Mutating a nanobody against a Geminicoccus response regulator

The starting design is a nanobody that sits against a Geminicoccus response regulator with all three CDR loops.

Target sequence, possibly one domain of the protein: MVILVAEDDGLTALAIEMALRTDGHEVLGPTGLVEEALQLAQSRTPDLALVDLELADGGDGIQIARQLHRRYEIPLLFTSASAERARAHVDVAIGLLRKPYDPQLVPRVIAFLSRLAHGELVAAVPRPLELFDPPRGVAALA

Starting nanobody: QVQLVESGGGLVQPGRSLRLSCAASGYVSPFASRAWYRQAPGKQRELVASIENIFRIDYADSVKGRFTISRDNGKNTVYLQMNSLKPEDTAVYYCNVKRTEYWGQGTQVTVSS

Backbone model:
């Protein structure tokens, strides 16, 4: 799949990119800049966006998310240390990866979403994923 | 460039079932929002069913419990299973990839005795 990654922490961004590429995904970015994220999405529409809410140096994860949602209707996951911040914007994202999390788990989250997209509803939402409005019969496991 | 083709329409008696298919040619994201609309003669096109945000399914009130939307991303196809059909379900049914200009040509469903 094509995954847009809005993350400006170099080590985190690299770990996510490597995990995704190893699982056969194409990565757009990583980037922490609104204009670059929008240009990447314009030139190649992503299937999913991962958007960090805690971007440094005046980066605006909420701005990126709202523009991607408004312009392209791209499904989007936040990454954030604060569930409260993320839940203030449930209108533009389907869920949250709560920090800290292991970037190696991101491909498993995408695989789970792919199963939901095929109507294969079996078990609970995998960690570290929290869905804001989960399908009926799906629940988080401890 | 995407082309959508609906199929599975026809003439059926009330209470019967039909399954509509919407096959896409070209790339459509497995996470893209997909929808079925219908338009009866002299009426505006109305939303019948949708899959949004990967898994969120919505139905028009008039079809809840009778119609089921589903998709098979391996075949790049969206389905509408229509059970307990009524004469008021008579319309041309269209599929769409939401927030795009990609529409099918439509398939006629006629429910009459």
């Amino acid at each position: 799949m094509v995954i847009l990654v809005a993350e400006d922490d170099g080590l985190t961004a690299l770990a996510i990119e490597m995990a995704l590429r190893t699982d056969g995904h194409e990565v757009l970015g990583p980037t922490g800049l609104v204009e670059e994220a929008l240009q990447l999405a314009q030139s190649r529409t992503p299937d999913l966006a991962l958007v960090d809410l805690e971007l440094a140096d005046g980066g605006d994860g909420i701005q990126i998310a709202r523009q991607l949602h408004r312009r392209y209707e791209i499904p989007l996951l936040f990454t954030s240390a604060s569930a409260e911040r993320a839940r203030a914007h449930v209108d533009v994202a389907i869920g949250l990866l709560r920090k800290p999390y292991d970037p190696q788990l991101v491909p498993r989250v995408i695989a789970f979403l792919s199963r939901l997209a095929h109507g294969e509803l079996v078990a609970a939402v995998p960690r570290p994923l929290e869905l804001f409005d989960p399908p009926r019969g799906v629940a988080a496991l401890a | 460039q995407v082309q959508l083709v609906e199929s599975g329409g026809g003439l059926v008696q009330p209470g019967r079932s039909l399954r509509l298919s919407c096959a896409a040619s070209g790339y459509v994201s497995p996470f893209a929002s997909r929808a079925w609309y219908r338009q009866a003669p002299g009426k505006q096109r109305e939303l019948v069913a949708s899959i949004e945000n990967i898994f969120r399914i919505d139905y028009a009130d008039s079809v809840k419990g009778r119609f089921t939307i589903s998709r098979d991303n391996g075949k790049n196809t969206v389905y509408l299973q229509m059970n307990s059909l009524k004469p008021e379900d008579t319309a041309v049914y269209y599929c769409n990839v939401k927030r795009t200009e990609y529409w099918g040509q439509g398939t006629q469903v006629t429910v009459s005795s």

Numbering is sequential along each chain, with no antibody scheme. All structures and effects on binding are computed predictions, not measurements.

In CDR1, F31 lies among target M1, D47, L48, L113, S114 and A117, while Y27 and S29 hydrogen-bond to target D47. In CDR2, I54 and F55 cover a hydrophobic surface that includes target P75, I94 and L116, and R56 forms a salt bridge with target D133. In CDR3, R99 pairs with target E73. Each round mutates the template, meaning the best nanobody so far.

1. What does E52Y/N53S/K98R do to the starting design? Prediction: it ranks better and becomes the template. K98 only grazes target E73, whereas R98 forms a salt bridge with it, plausibly through arginine's longer reach. Position 52 has no stable contact before or after, and S53 loosens the packing of N53 against target I94. Binder S33 also gains a hydrogen bond to target E73, so better engagement of that carboxylate may explain the gain.

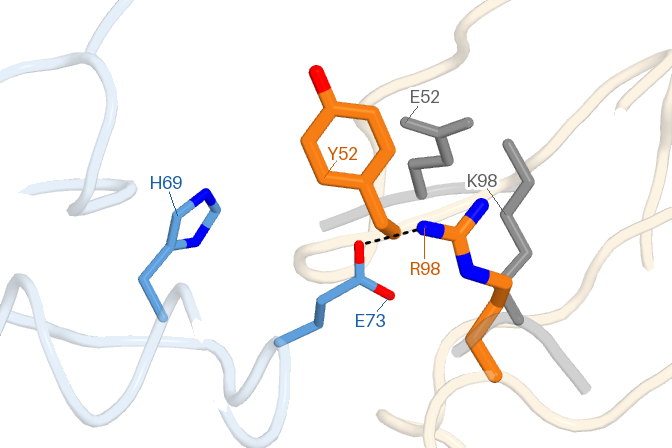
K98R and E52Y, with old side chains in gray, new ones in orange, and target H69 and E73 in blue. Throughout, dashed lines are the polar contacts of just the one model drawn; some don't hold up in repeat predictions, and the text doesn't count them.

2. How does P30L/F31L/S53A/R99Y fare? Prediction: it scores far below the template, with no reliable placement on the target. In the template, P30 meets target M1 and H118, F31 nestles among target L48, P75 and L113, and R99 pairs with target E73. Losing the aromatic ring at 31 is a plausible cause, though it is not tested alone.

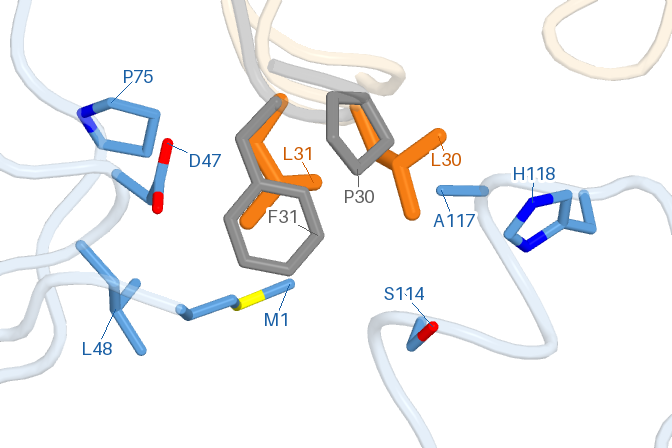
F31L and P30L with target M1, L48, P75 and H118.

3. What follows from S53N/F55Y/T100P? Prediction: it ranks worse. N53 rests against target I94 again, and P100 makes no stable contact. Y55 hydrogen-bonds to the backbone of target D133 but gives up target I94 and L131. Binder R56 trades its bonds to the backbone of target V90 and A93 for a salt bridge with D133, and binder S33 releases target E73. These losses may outweigh the gains.

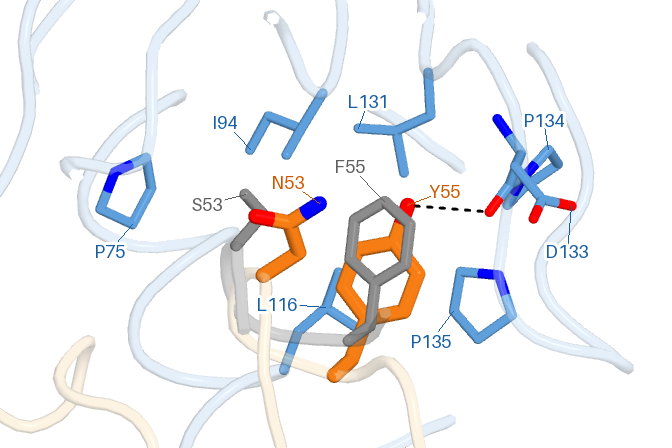
F55Y and S53N with target I94, L116, L131 and D133.

4. Where does P30L/Y52S/I54V land? Prediction: far below the template. The nanobody shifts, and L30 moves from target M1 and H118 to L116, A117 and P135. The smaller V54 keeps target I94 but loses P75, L113 and A117, while S52 just brushes target H69. Binder F31 also loses target L48 and S114, suggesting that the hydrophobic side chains fit less well in this pose.

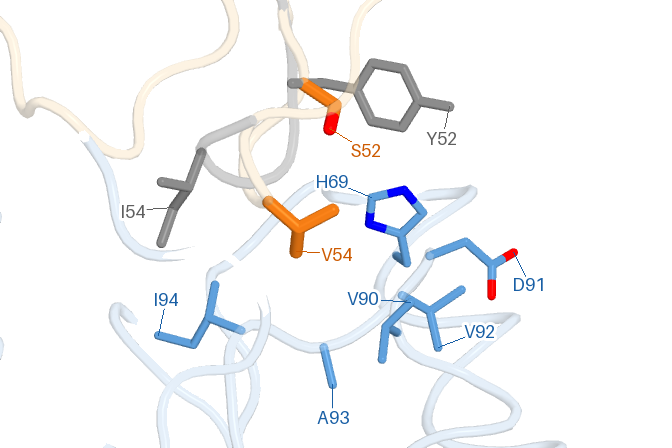
I54V and Y52S with target H69, A93 and I94, the old binder laid onto the new pose.

5. What is the effect of I54L/R99S? Prediction: it ranks better, and both mutations are carried forward. L54 touches the same target residues as I54: P75, I94, L113 and A117. S99 gives up the salt bridge to target E73 but stays against Y72. Meanwhile, binder Y52 settles against target E73, and binder S53 forms a backbone-to-backbone hydrogen bond with it. The pair may let CDR2 sit more snugly, though neither mutation is isolated.

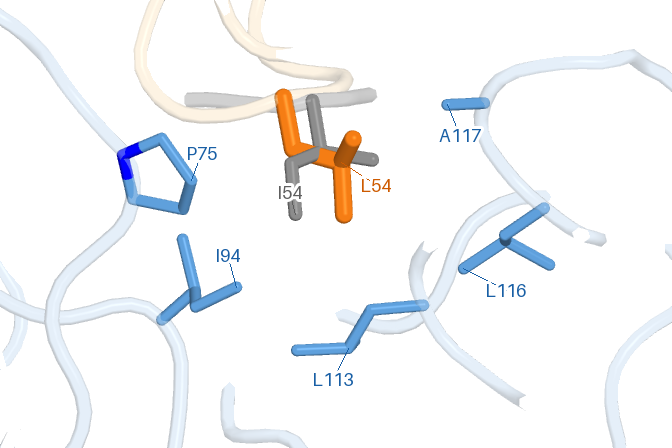
I54L with target P75, I94, L113 and A117.

6. How does S53N/F55W/I57K/S99R compare? Prediction: it scores below the template. The larger W55 adds target L116, P134 and a bond to the D133 backbone, while R99 regains its salt bridge and K57 has no stable partner. However, N53 lacks the backbone bond to target E73, and binder Y52 loses that residue too. The seating of CDR2 may matter more than the added contacts.

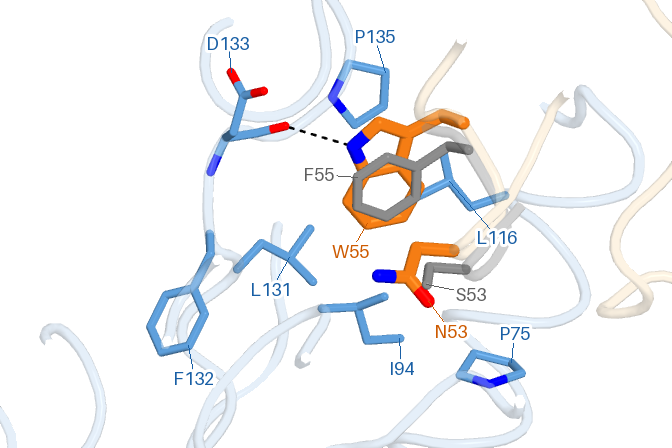
F55W and S53N with target I94, L116, D133 and P135.

7. What about S53T/F55P? Prediction: the pair is very harmful, and no dependable pose emerges. In the template, S53 bonds to the backbone of target E73, and F55 covers target I94, L131 and P135. Proline removes the aromatic ring and restricts the backbone, while threonine adds a branch close to it. Either could disturb CDR2.

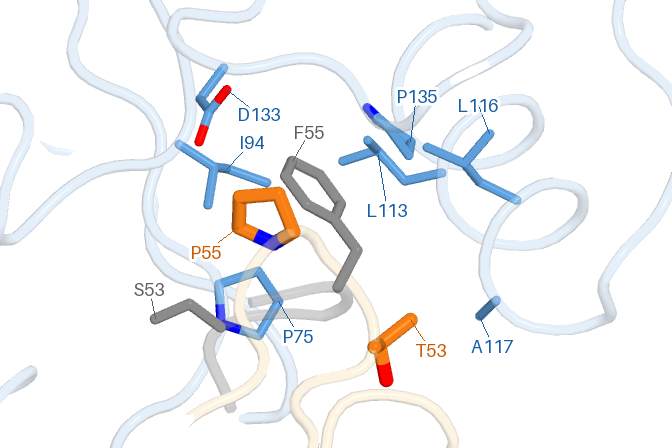
F55P and S53T with target P75, I94 and P135, the variant laid onto the earlier design's pose.

8. What happens with S29Y/S99R? Prediction: computed affinity is much lower. S29 hydrogen-bonds to target D47, but the bulky Y29 hardly reaches it. R99 keeps target Y72 and adds packing and a backbone bond at target R71, without a salt bridge to E73. The lost D47 bond may contribute, but other contacts are gained, so the size of the drop is not well explained.

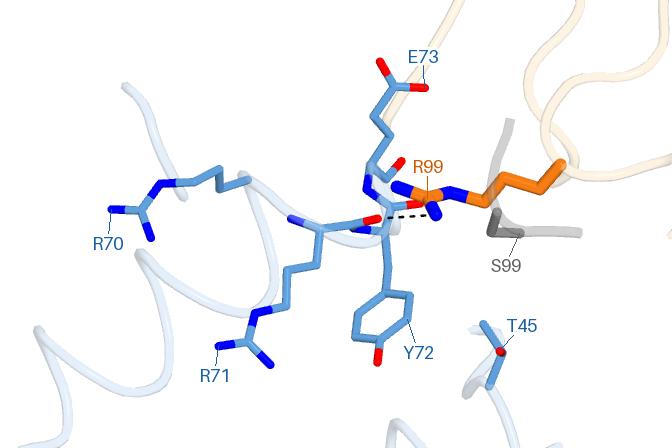
S99R with target R70, R71, Y72 and E73.

9. How does P30F/F31Q/R56K/S99W rank? Prediction: far worse, with no trustworthy pose to inspect. Q31 puts a polar amide where phenylalanine fills a largely hydrophobic site, and K56 lacks the guanidinium of an arginine that bonds to the backbone of target V90 and A93. Large rings also replace the small residues beside target H118 and Y72. Any of these could contribute.

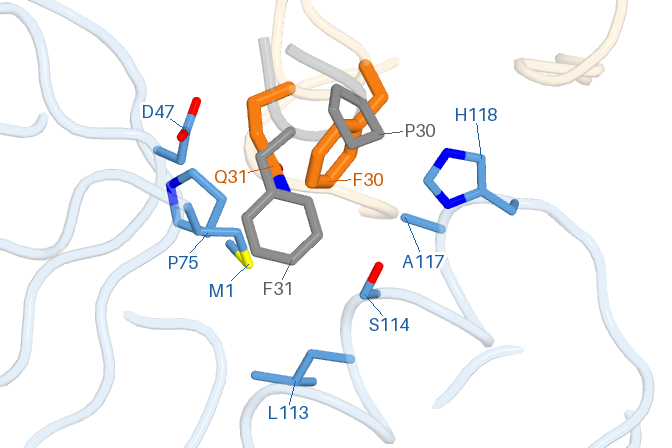
F31Q and P30F with target M1, P75, L113 and H118.

10. What comes of S33N/S53A/L54I/F55N? Prediction: it ranks worse. N33 preserves a hydrogen bond to target E73, but A53 loses the backbone bond there. I54 slides from target P75, I94 and A117 toward L116 and P135, and the polar N55 only skims target P135. Thinner coverage of the hydrophobic surface is a likely part of the cost.

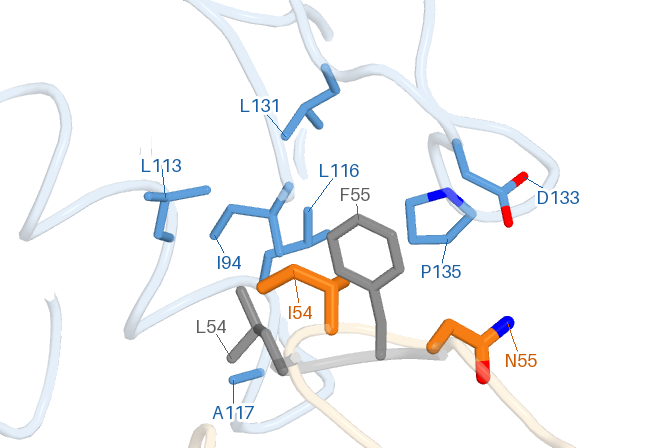
L54I and F55N with target I94, L113, L116 and P135.

11. What does F31M/S53W do? Prediction: it scores far below the template and cannot be placed with confidence. Methionine is hydrophobic but lacks the flat ring that F31 sets among target L48, P75 and L113. Tryptophan may be too large where S53 approaches the backbone of target E73. The two effects cannot be separated.

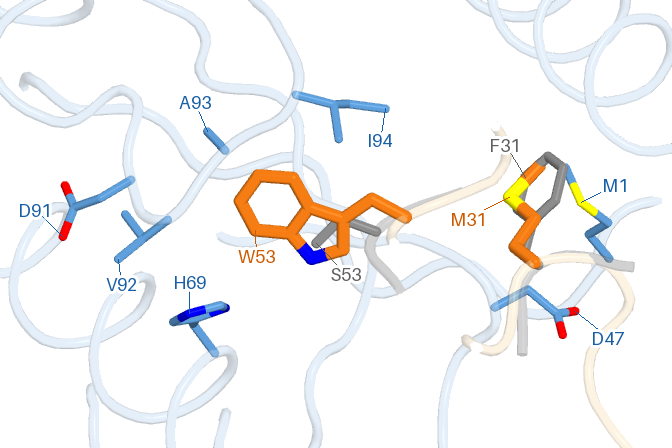
F31M and S53W with target M1, D47, H69 and I94.

12. And S33N/L54V/R56D? Prediction: the set is very harmful, leaving the pose uncertain. V54 shortens a side chain that spans target P75, I94, L113 and A117. D56 replaces the arginine bonded to the target backbone and may be repelled by target D91 and D133. N33 keeps its hydrogen bond in round 10, making it a less obvious suspect.

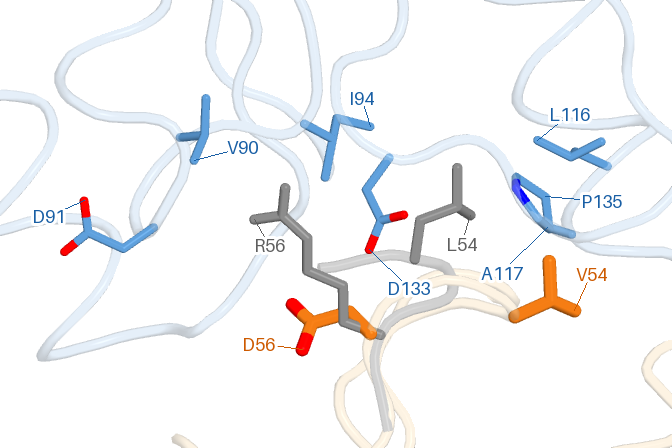
L54V and R56D with target D91, I94 and D133, the variant laid onto the earlier design's pose.

13. How does F55Y/I57T/T100P/E101Q fare? Prediction: it scores above the template and replaces it. Y55 keeps target I94 and P135 and exchanges L131 for L116 and D133, a mixed surface that could suit a ring with a polar tip. Binder R56 adds a salt bridge to target D133 while keeping its backbone bonds. P100 grazes target T45, and positions 57 and 101 still have no stable contact. F55Y and T100P also appear in round 3, so their value seems to depend on the accompanying residues.

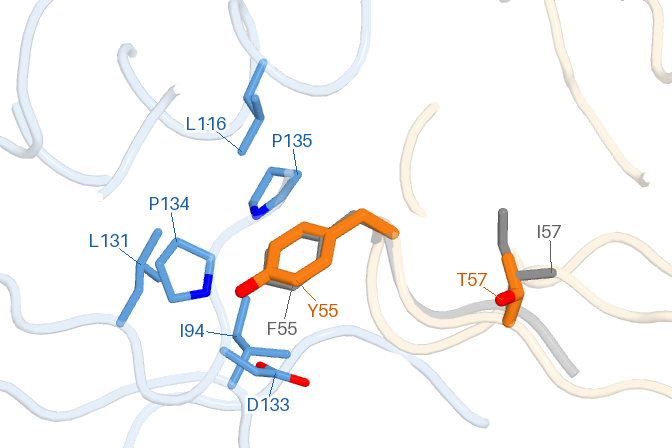
F55Y and I57T with target I94, L116, D133 and P135.

14. Where does S33H/R56M/R98F land? Prediction: far below the new template. H33 still hydrogen-bonds to target E73, M56 rests on target D133, and F98 lies against target Y72 and E73. Gone are the arginines' salt bridges and backbone bonds, along with the bond from binder S53 to target E73. Nonpolar packing appears a poor substitute at these acidic sites.

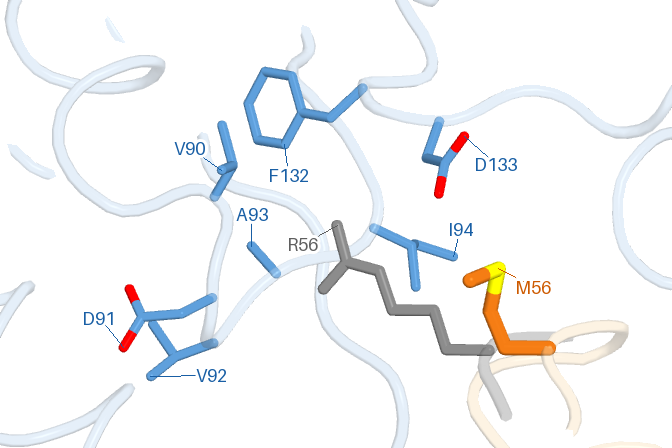
R56M with target V90, A93, I94 and D133.

15. What is the effect of Y52D/S53G? Prediction: modelled affinity is much lower. D52 loses the tyrosine's packing against target H69 and E73, and G53 loses the backbone bond to target E73. Binder S33 also releases that glutamate, and L54 leaves target P75 and L113. Charge repulsion and a more flexible loop could both unseat CDR2.

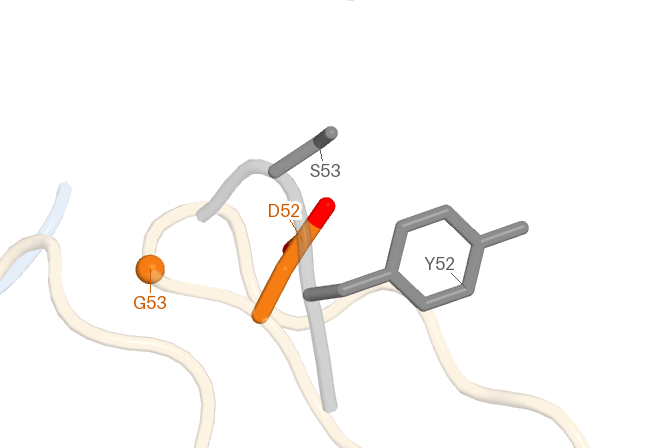
S53G and Y52D, the old binder laid onto the new pose, with no target residue close enough to draw.

16. How does S29A/L54R/Y55T/P100I compare? Prediction: it ranks far worse, and no convincing pose is found. A29 has no hydroxyl for target D47, R54 brings a charge to a hydrophobic site, and T55 removes the ring lying on target I94, L116 and P135. Each seems a likelier cause than the change at position 100, which scarcely meets the target.

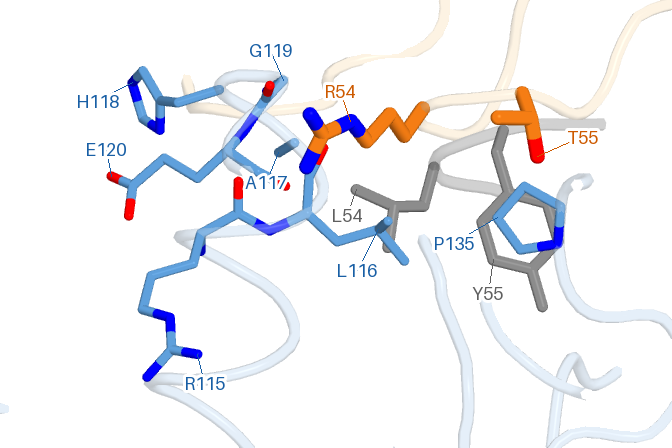
L54R and Y55T with target L116, A117 and P135, the variant laid onto the earlier design's pose.

The best design comes from round 13 and carries E52Y/N53S/I54L/F55Y/I57T/K98R/R99S/T100P/E101Q. It ranks far better than the start, and its interface is predicted with confidence.

Final nanobody: QVQLVESGGGLVQPGRSLRLSCAASGYVSPFASRAWYRQAPGKQRELVASIYSLYRTDYADSVKGRFTISRDNGKNTVYLQMNSLKPEDTAVYYCNVRSPQYWGQGTQVTVSS

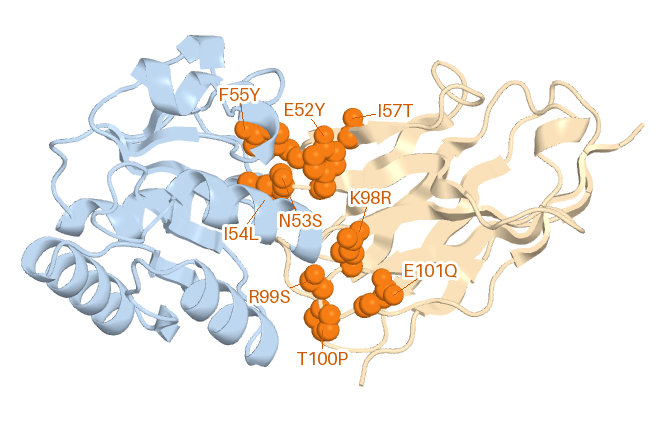
The final complex, with the target in pale blue, the binder in pale orange and side chains that differ from the start as orange spheres.

What does this target want from a binder? The predictions favor a hydrophobic center: phenylalanine at 31 against target L48, P75 and L113, an aliphatic residue such as leucine at 54 against target P75, I94 and A117, and tyrosine or phenylalanine at 55 over target I94 and P135.

Around that center, they favor arginines at 56 and 98, which pair with target D133 and E73 respectively and also bond to the target backbone. Binder S33, Y52 and S53 converge on target E73 as well, while serines at 29 and 99 meet target D47 and Y72.

The predictions disfavor designs that remove the rings at 31, 52 or 55, shorten or charge position 54, replace the arginine at 56 or 98, or give up serine at 29 or 53. Because every round combines mutations, these preferences are inferences about groups of changes.